The target is the divalent-cation tolerance protein CutA, from Bacteria candidate phyla.

Target sequence: MTDKIVVLVTVPDQKTAETIANKLLKARLIACAQILPGLQSIYEWEGKVERSQEWLVILKSRSDAFETLSAKIQALHPYKVPQIVALPIERGHLPYLQWMDEVMGIPANRAE

Starting minibinder: QNYSHPIEALLRAPPIIVRYIRRQLRAAGIPETDETIAEELRNFFDEDELRVARDRTRDPEILRLVEAALR

In silico complex, binder last:
Amino acid sequence: MTDKIVVLVTVPDQKTAETIANKLLKARLIACAQILPGLQSIYEWEGKVERSQEWLVILKSRSDAFETLSAKIQALHPYKVPQIVALPIERGHLPYLQWMDEVMGIPANRAE
Amino acid sequence: QNYSHPIEALLRAPPIIVRYIRRQLRAAGIPETDETIAEELRNFFDEDELRVARDRTRDPEILRLVEAALR
Repeated sequence: MTDKIVVLVTVPDQKTAETIANKLLKARLIACAQILPGLQSIYEWEGKVERSQEWLVILKSRSDAFETLSAKIQALHPYKVPQIVALPIERGHLPYLQWMDEVMGIPANRAE
Repeated sequence: QNYSHPIEALLRAPPIIVRYIRRQLRAAGIPETDETIAEELRNFFDEDELRVARDRTRDPEILRLVEAALR
């Protein structure tokens, strides 16, 4: 089991997806994001099956960033209870996992 | 679905973010001063978000750090 996670976030539109991805990258709370359109969400609400069109945001991050990442998404997300769920990365290509650590860490030139 | 007002979520975030920033500064060997924390806060919040936090927060530590980030 690595210390890396994939975080799934469902959003109502492309602009929300982009805003979340860009702000999380600037904060170095994620290593990257993928945004998928064409999500059909099917769920029960008040006794009826509802359908809506949404976007899926796939975030690559670290386990120790999840609480902070979730708090930032909640500040940006239009839903009161957004889907924000983490899946552990059991294994990964080591150079890729190392790259994630590099881009999420404070740059070494800030240590001075 | 129900839509929340972003101000309430924005005000909950800074204490969590400051704790995370402190951990990251420690991991990098950088002293945890108001200036180093404020520098990192500018990566988490834009100027408008910092101004809302400055005007609305009831947490003296958050107020001090947000004011430093706005300088």

All structures and binding outcomes here are computational predictions, and none was measured.

## Design 1: Q24R+N43L

With Q24R+N43L, the design ranked about level with the start. Binder Gln24 had packed against target Ile106, and the longer arginine added hydrogen bonds to the target backbone at Ala27, Arg28 and Met104. Possibly offsetting this, it sat near the like charge of Arg28, while the binder lost its Asn43 backbone bond to Ala27 and its Glu49 salt bridge to Lys23. The start remained the running best.

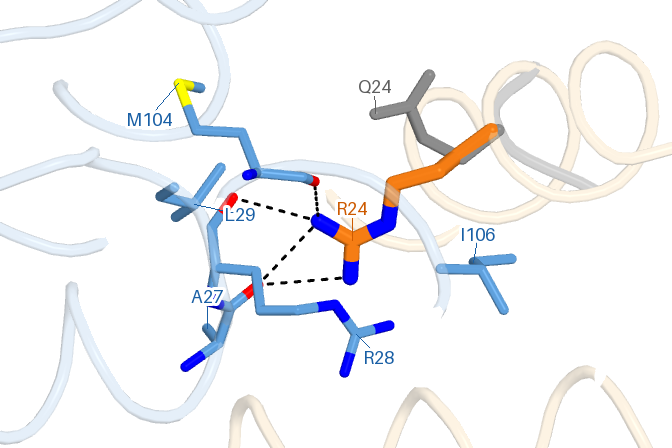
Q24R near target Ala27, Arg28, Met104 and Ile106, with the old side chain gray, the new one orange and target residues blue. Each close-up shows one of several predicted models, with close polar atoms joined by dashes; the text counts only contacts that most of the models share.

## Design 2: L10K+R12G

L10K+R12G ranked worse. Both positions only grazed the target before and after, but the binder's N-terminal backbone bonds to target Pro78 and Lys80 disappeared. Glycine may have loosened the first helix, though the pair does not isolate that effect.

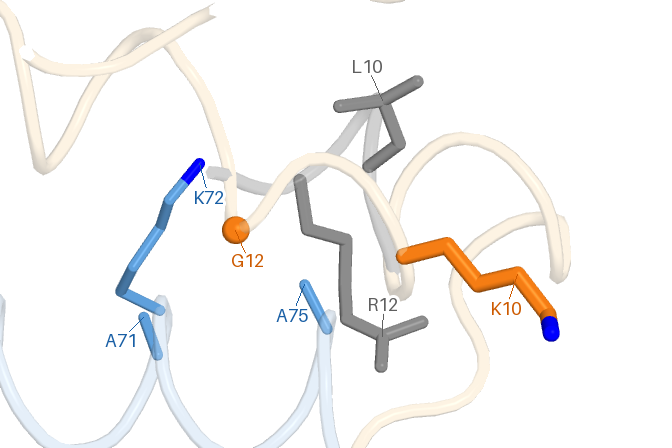
R12G and L10K by target Ala71, Lys72 and Ala75, with the old binder laid onto the new pose.

## Design 3: I16M+E39D

I16M+E39D brought a large predicted loss. Binder Ile16 had rested on target Glu67, Thr68 and Ala71. Methionine missed Ala71, and the binder's nearby Ala13 and Ile17 lost their packing too. Since Asp39 kept the salt bridge to target Arg110, the more flexible side chain at 16 was the likelier cause.

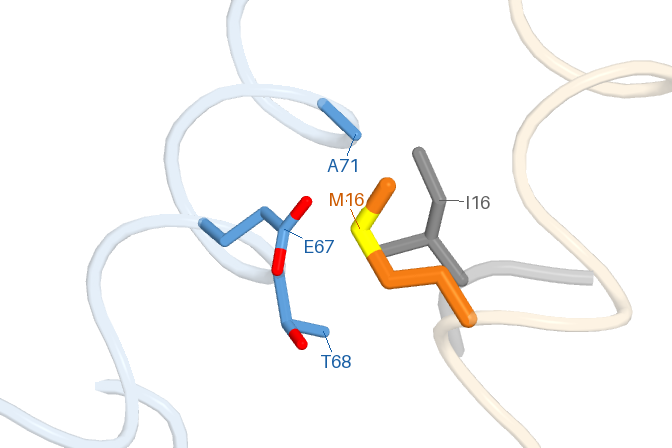
I16M against target Glu67, Thr68 and Ala71.

## Design 4: N43L+F44W

The modelled interaction became far weaker with N43L+F44W, and the binder could not be placed reliably. Its Phe44 had nestled against target Ala27 and Leu29. N43L had been tolerated in design 1, which suggests that tryptophan was too bulky for this spot.

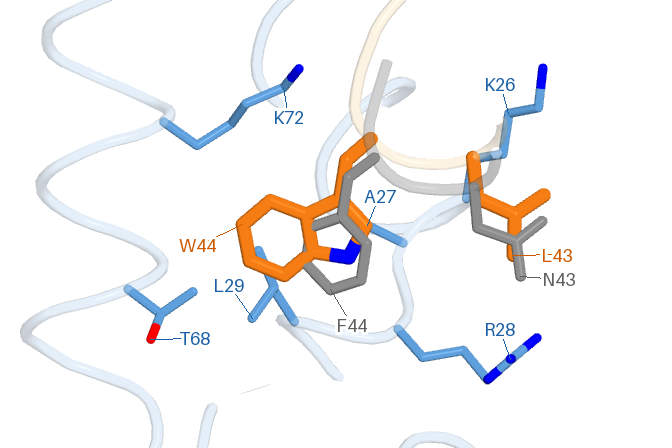
F44W and N43L near target Ala27, Leu29 and Lys72.

## Design 5: I17V+Y20F

I17V+Y20F ranked far worse and gave no trustworthy binding geometry. In the first helix, binder Ile17 had leaned on target Thr68, and Tyr20 on Leu29, Ala65 and Thr68. Removing just a methyl group and a hydroxyl may have spoiled a close fit, but either substitution could have been responsible.

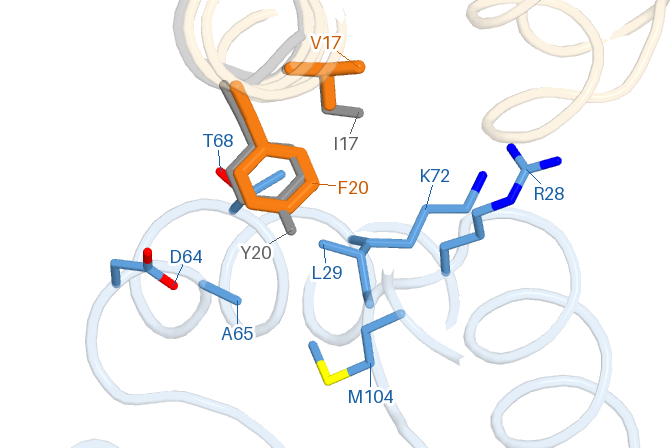
Y20F and I17V near target Leu29, Ala65 and Thr68.

## Design 6: A13L+E39D

A13L+E39D left predicted binding about unchanged. Leucine extended binder position 13 from target Ala71 to Lys72 and Ala75, while Asp39 lost hold of Arg110 and backbone bonds to Pro78 and Ala27 dropped out. Gains and losses may have cancelled. This milder result with E39D also pointed to I16M as the trouble in design 3.

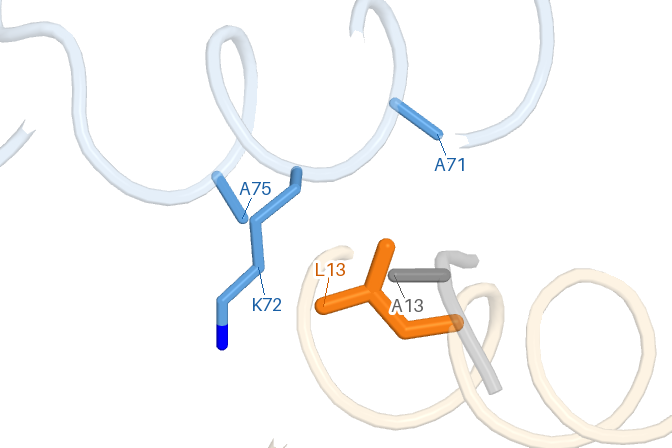
A13L beside target Ala71, Lys72 and Ala75.

## Design 7: I17K+E49P

I17K+E49P was expected to be a much weaker binder, and its placement was uncertain. Lysine put a charge where binder Ile17 had packed on target Thr68. Proline removed Glu49's salt bridges to target Lys23 and Lys72 and could also have distorted the third helix.

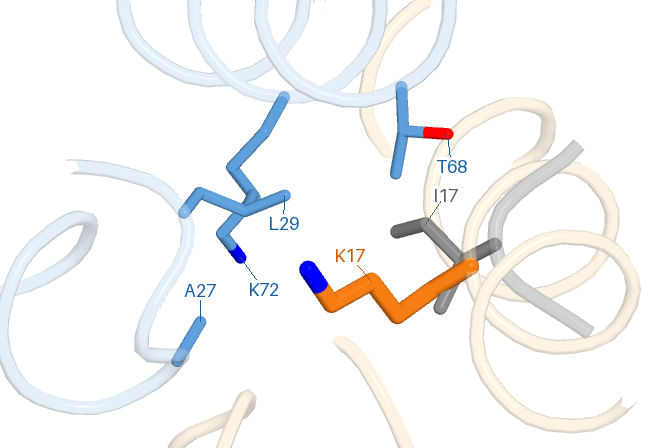
I17K near target Thr68 and Lys72, with the variant laid onto the earlier design's pose.

## Design 8: N2W+A13F

N2W+A13F produced a large predicted loss. Binder Trp2 kept asparagine's contacts with target Lys80, and Phe13 reached Gln74 as well as Ala71. The backbone bond to Ala27 and one salt bridge to Lys23 vanished, but similar losses had been tolerated in design 1, so the contacts did not explain the drop.

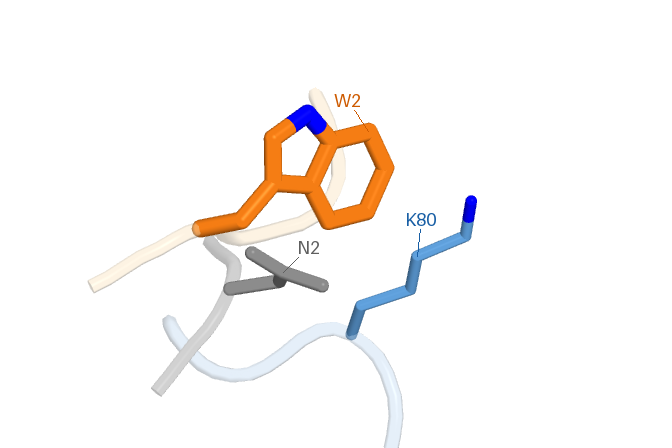
N2W next to target Lys80.

## Design 9: P6L+Q24R

P6L+Q24R ranked better and became the running best. Binder Pro6 had only brushed target Ala75, whereas leucine packed against Leu76, a natural hydrophobic partner. Arg24 hydrogen-bonded to the backbone of target Ala27. The binder also shifted, trading its N-terminal backbone bonds for bonds from His5 to the target backbone at His77 and Tyr79. Q24R had brought no net gain in design 1, which hinted at a role for Leu6 without proving it.

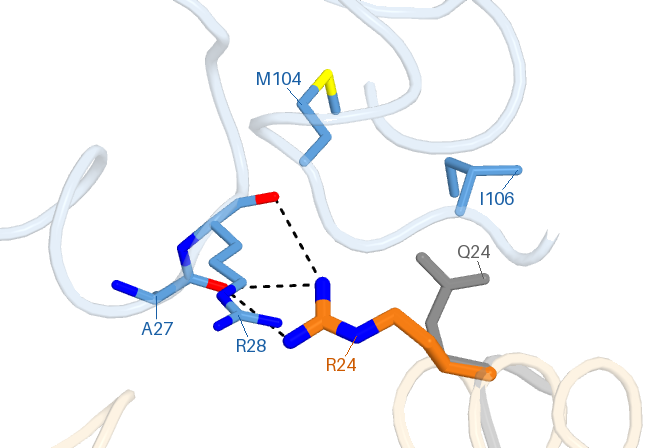
Q24R among target Ala27, Arg28, Met104 and Ile106.

## Design 10: N43L+R71Q

Adding N43L+R71Q made the modelled interaction stronger, and both were carried forward. Binder Leu43 gave up the backbone bond to target Ala27 for glancing contacts, and position 71 had no lasting target contact in either form. Elsewhere, binder Arg24, Leu25 and Ala28 gained packing on target Ile106, although Glu49 lost its bridge to Lys23. The benefit may therefore have been indirect.

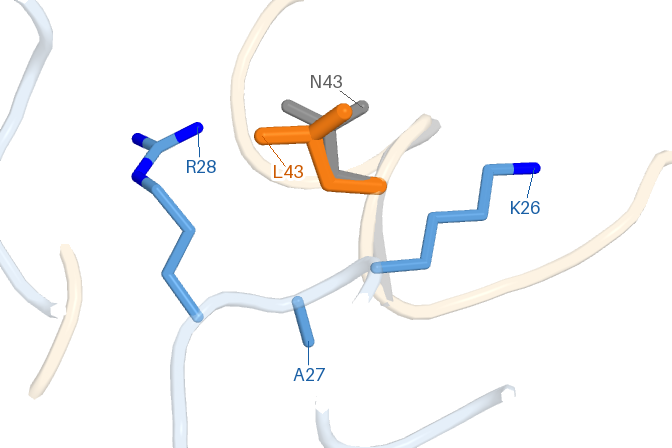
N43L beside target Lys26, Ala27 and Arg28.

## Design 11: Q1M+R24F

Q1M+R24F ranked far below the running best. Binder Met1 hardly engaged the target. Phe24 packed on target Arg28 and Gly105 but could not donate arginine's hydrogen bonds to the backbone of Ala27, Arg28 and Met104, and packing around Ile106 fell away. This stretch of backbone seemed to call for a polar donor.

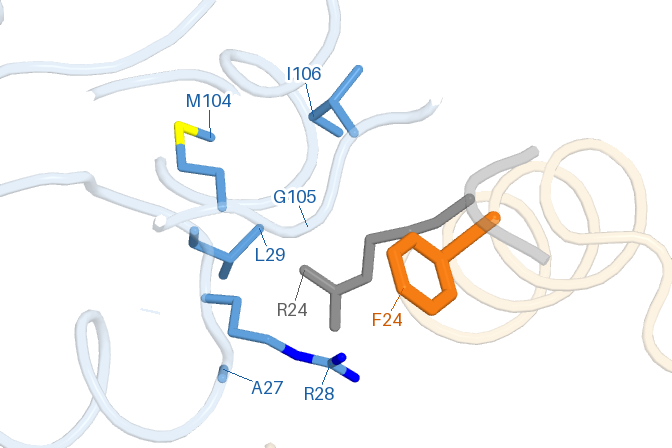
R24F near target Ala27, Arg28, Met104, Gly105 and Ile106.

## Design 12: P14S+F45H

P14S+F45H gave a predicted gain and became the running best. Binder Phe45, in a loop, had only skimmed target Lys72. Histidine, whose ring nitrogen can accept a hydrogen bond, formed one with that lysine, and binder Glu49 regained its bridge to Lys23. Position 14 stayed off the interface, though replacing proline may have helped the helix.

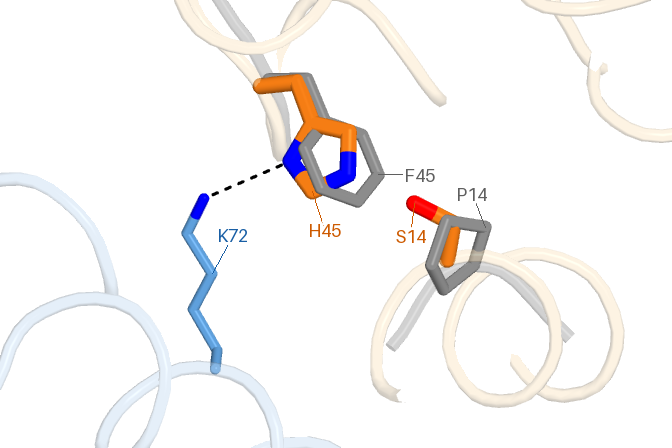
F45H and P14S, with target Lys72.

## Design 13: L6W+I17S

The design with L6W+I17S was expected to be a far weaker binder. Its Trp6 lost leucine's packing on target Leu76, perhaps for lack of room, and Ser17 made only faint contact with Thr68. Hydrogen bonds from binder His5 to His77 and from His45 to Lys72 also went. A new salt bridge between binder Arg19 and target Glu67 apparently could not compensate.

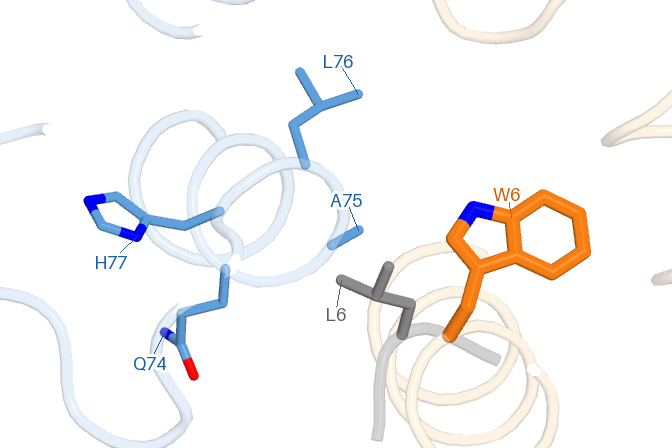
L6W near target Ala75, Leu76 and His77.

## Design 14: R42K+H45T

R42K+H45T weakened the modelled interaction. Binder position 42 stayed at the fringe of target Lys26, while Thr45 lost histidine's hydrogen bond to Lys72, probably being too short. Some packing on target Ile106 was lost as well, so that bond may not have been the whole story.

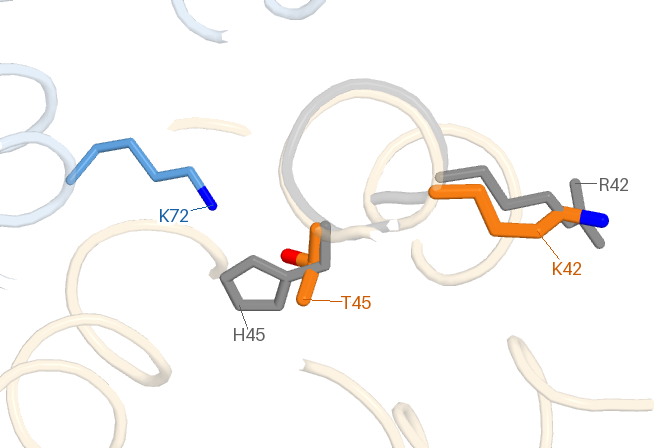
H45T and R42K, with target Lys72.

## Design 15: A28D+L43S

A28D+L43S ranked worse than the running best. Binder Ala28 had packed on target Ile106, a nonpolar surface poorly suited to aspartate, and binder Leu25 and Ile30 lost that contact along with it. Leu43 had by now settled against target Lys26, which the small serine only brushed. Either loss of hydrophobic contact could have mattered.

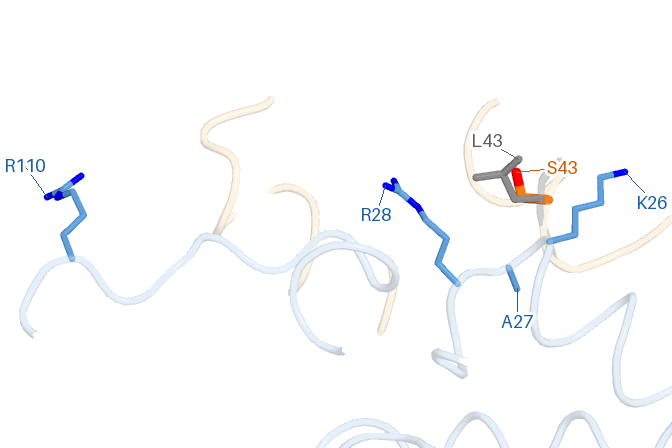
L43S near target Lys26, Ala27 and Arg28.

## Design 16: E39Q+E40Q

E39Q+E40Q made little difference to the ranking and was not kept. Both binder glutamates had formed salt bridges with target Arg110, and neither glutamine held a stable target contact. Some packing on Ile106 also slipped. The bridges seemingly contributed little, as is common for charge pairs exposed to water.

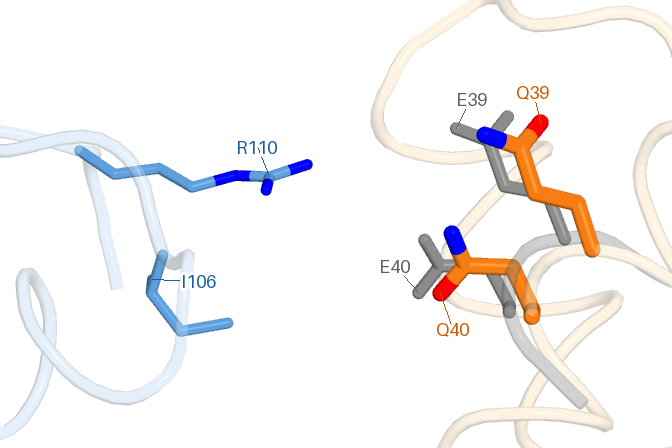
E40Q and E39Q near target Ile106 and Arg110.

## The best design and what the target wants

Design 12 was the best overall, carrying P6L+P14S+Q24R+N43L+F45H+R71Q. It ranked far better than the start, with a confidently predicted interface.

Final sequence: QNYSHLIEALLRASPIIVRYIRRRLRAAGIPETDETIAEELRLFHDEDELRVARDRTRDPEILRLVEAALQ

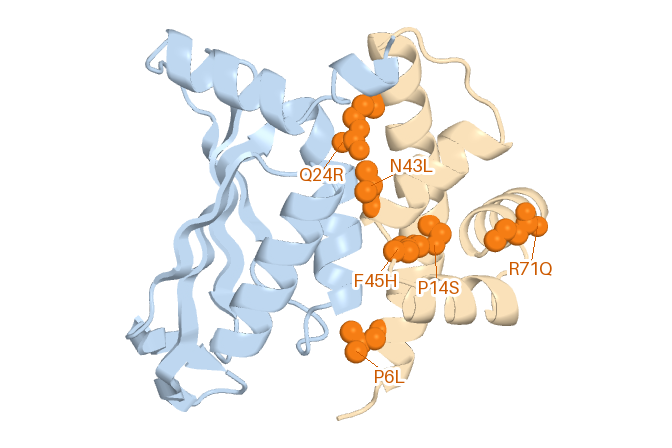
The final complex, with the target pale blue, the binder pale orange and side chains that differ from the start as orange spheres.

Because substitutions came in pairs, preferences at single positions are inferences. The predictions favored closely fitted hydrophobic side chains on the binder: Leu6 against target Leu76, Ile16 and Tyr20 around Thr68, and Phe44 against Ala27 and Leu29. Binder Leu25, Ala28 and Ile30 covered target Ile106, and Leu43 lay along Lys26. Every design that replaced Ile17 ranked far worse, despite its light contact in later models.

The favored polar groups were binder Arg24, donating hydrogen bonds to the target backbone, and His45, reaching Lys72. Binder His5 also bonded to the backbone around target His77, and Asp46 and Glu49 paired with Lys23, but their individual value was not established. The salt bridges to Arg110 looked dispensable.

The predictions argued against tryptophan at binder positions 6 and 44, methionine at 16, phenylalanine at 24, a charge at 28 and short polar residues at 43 and 45.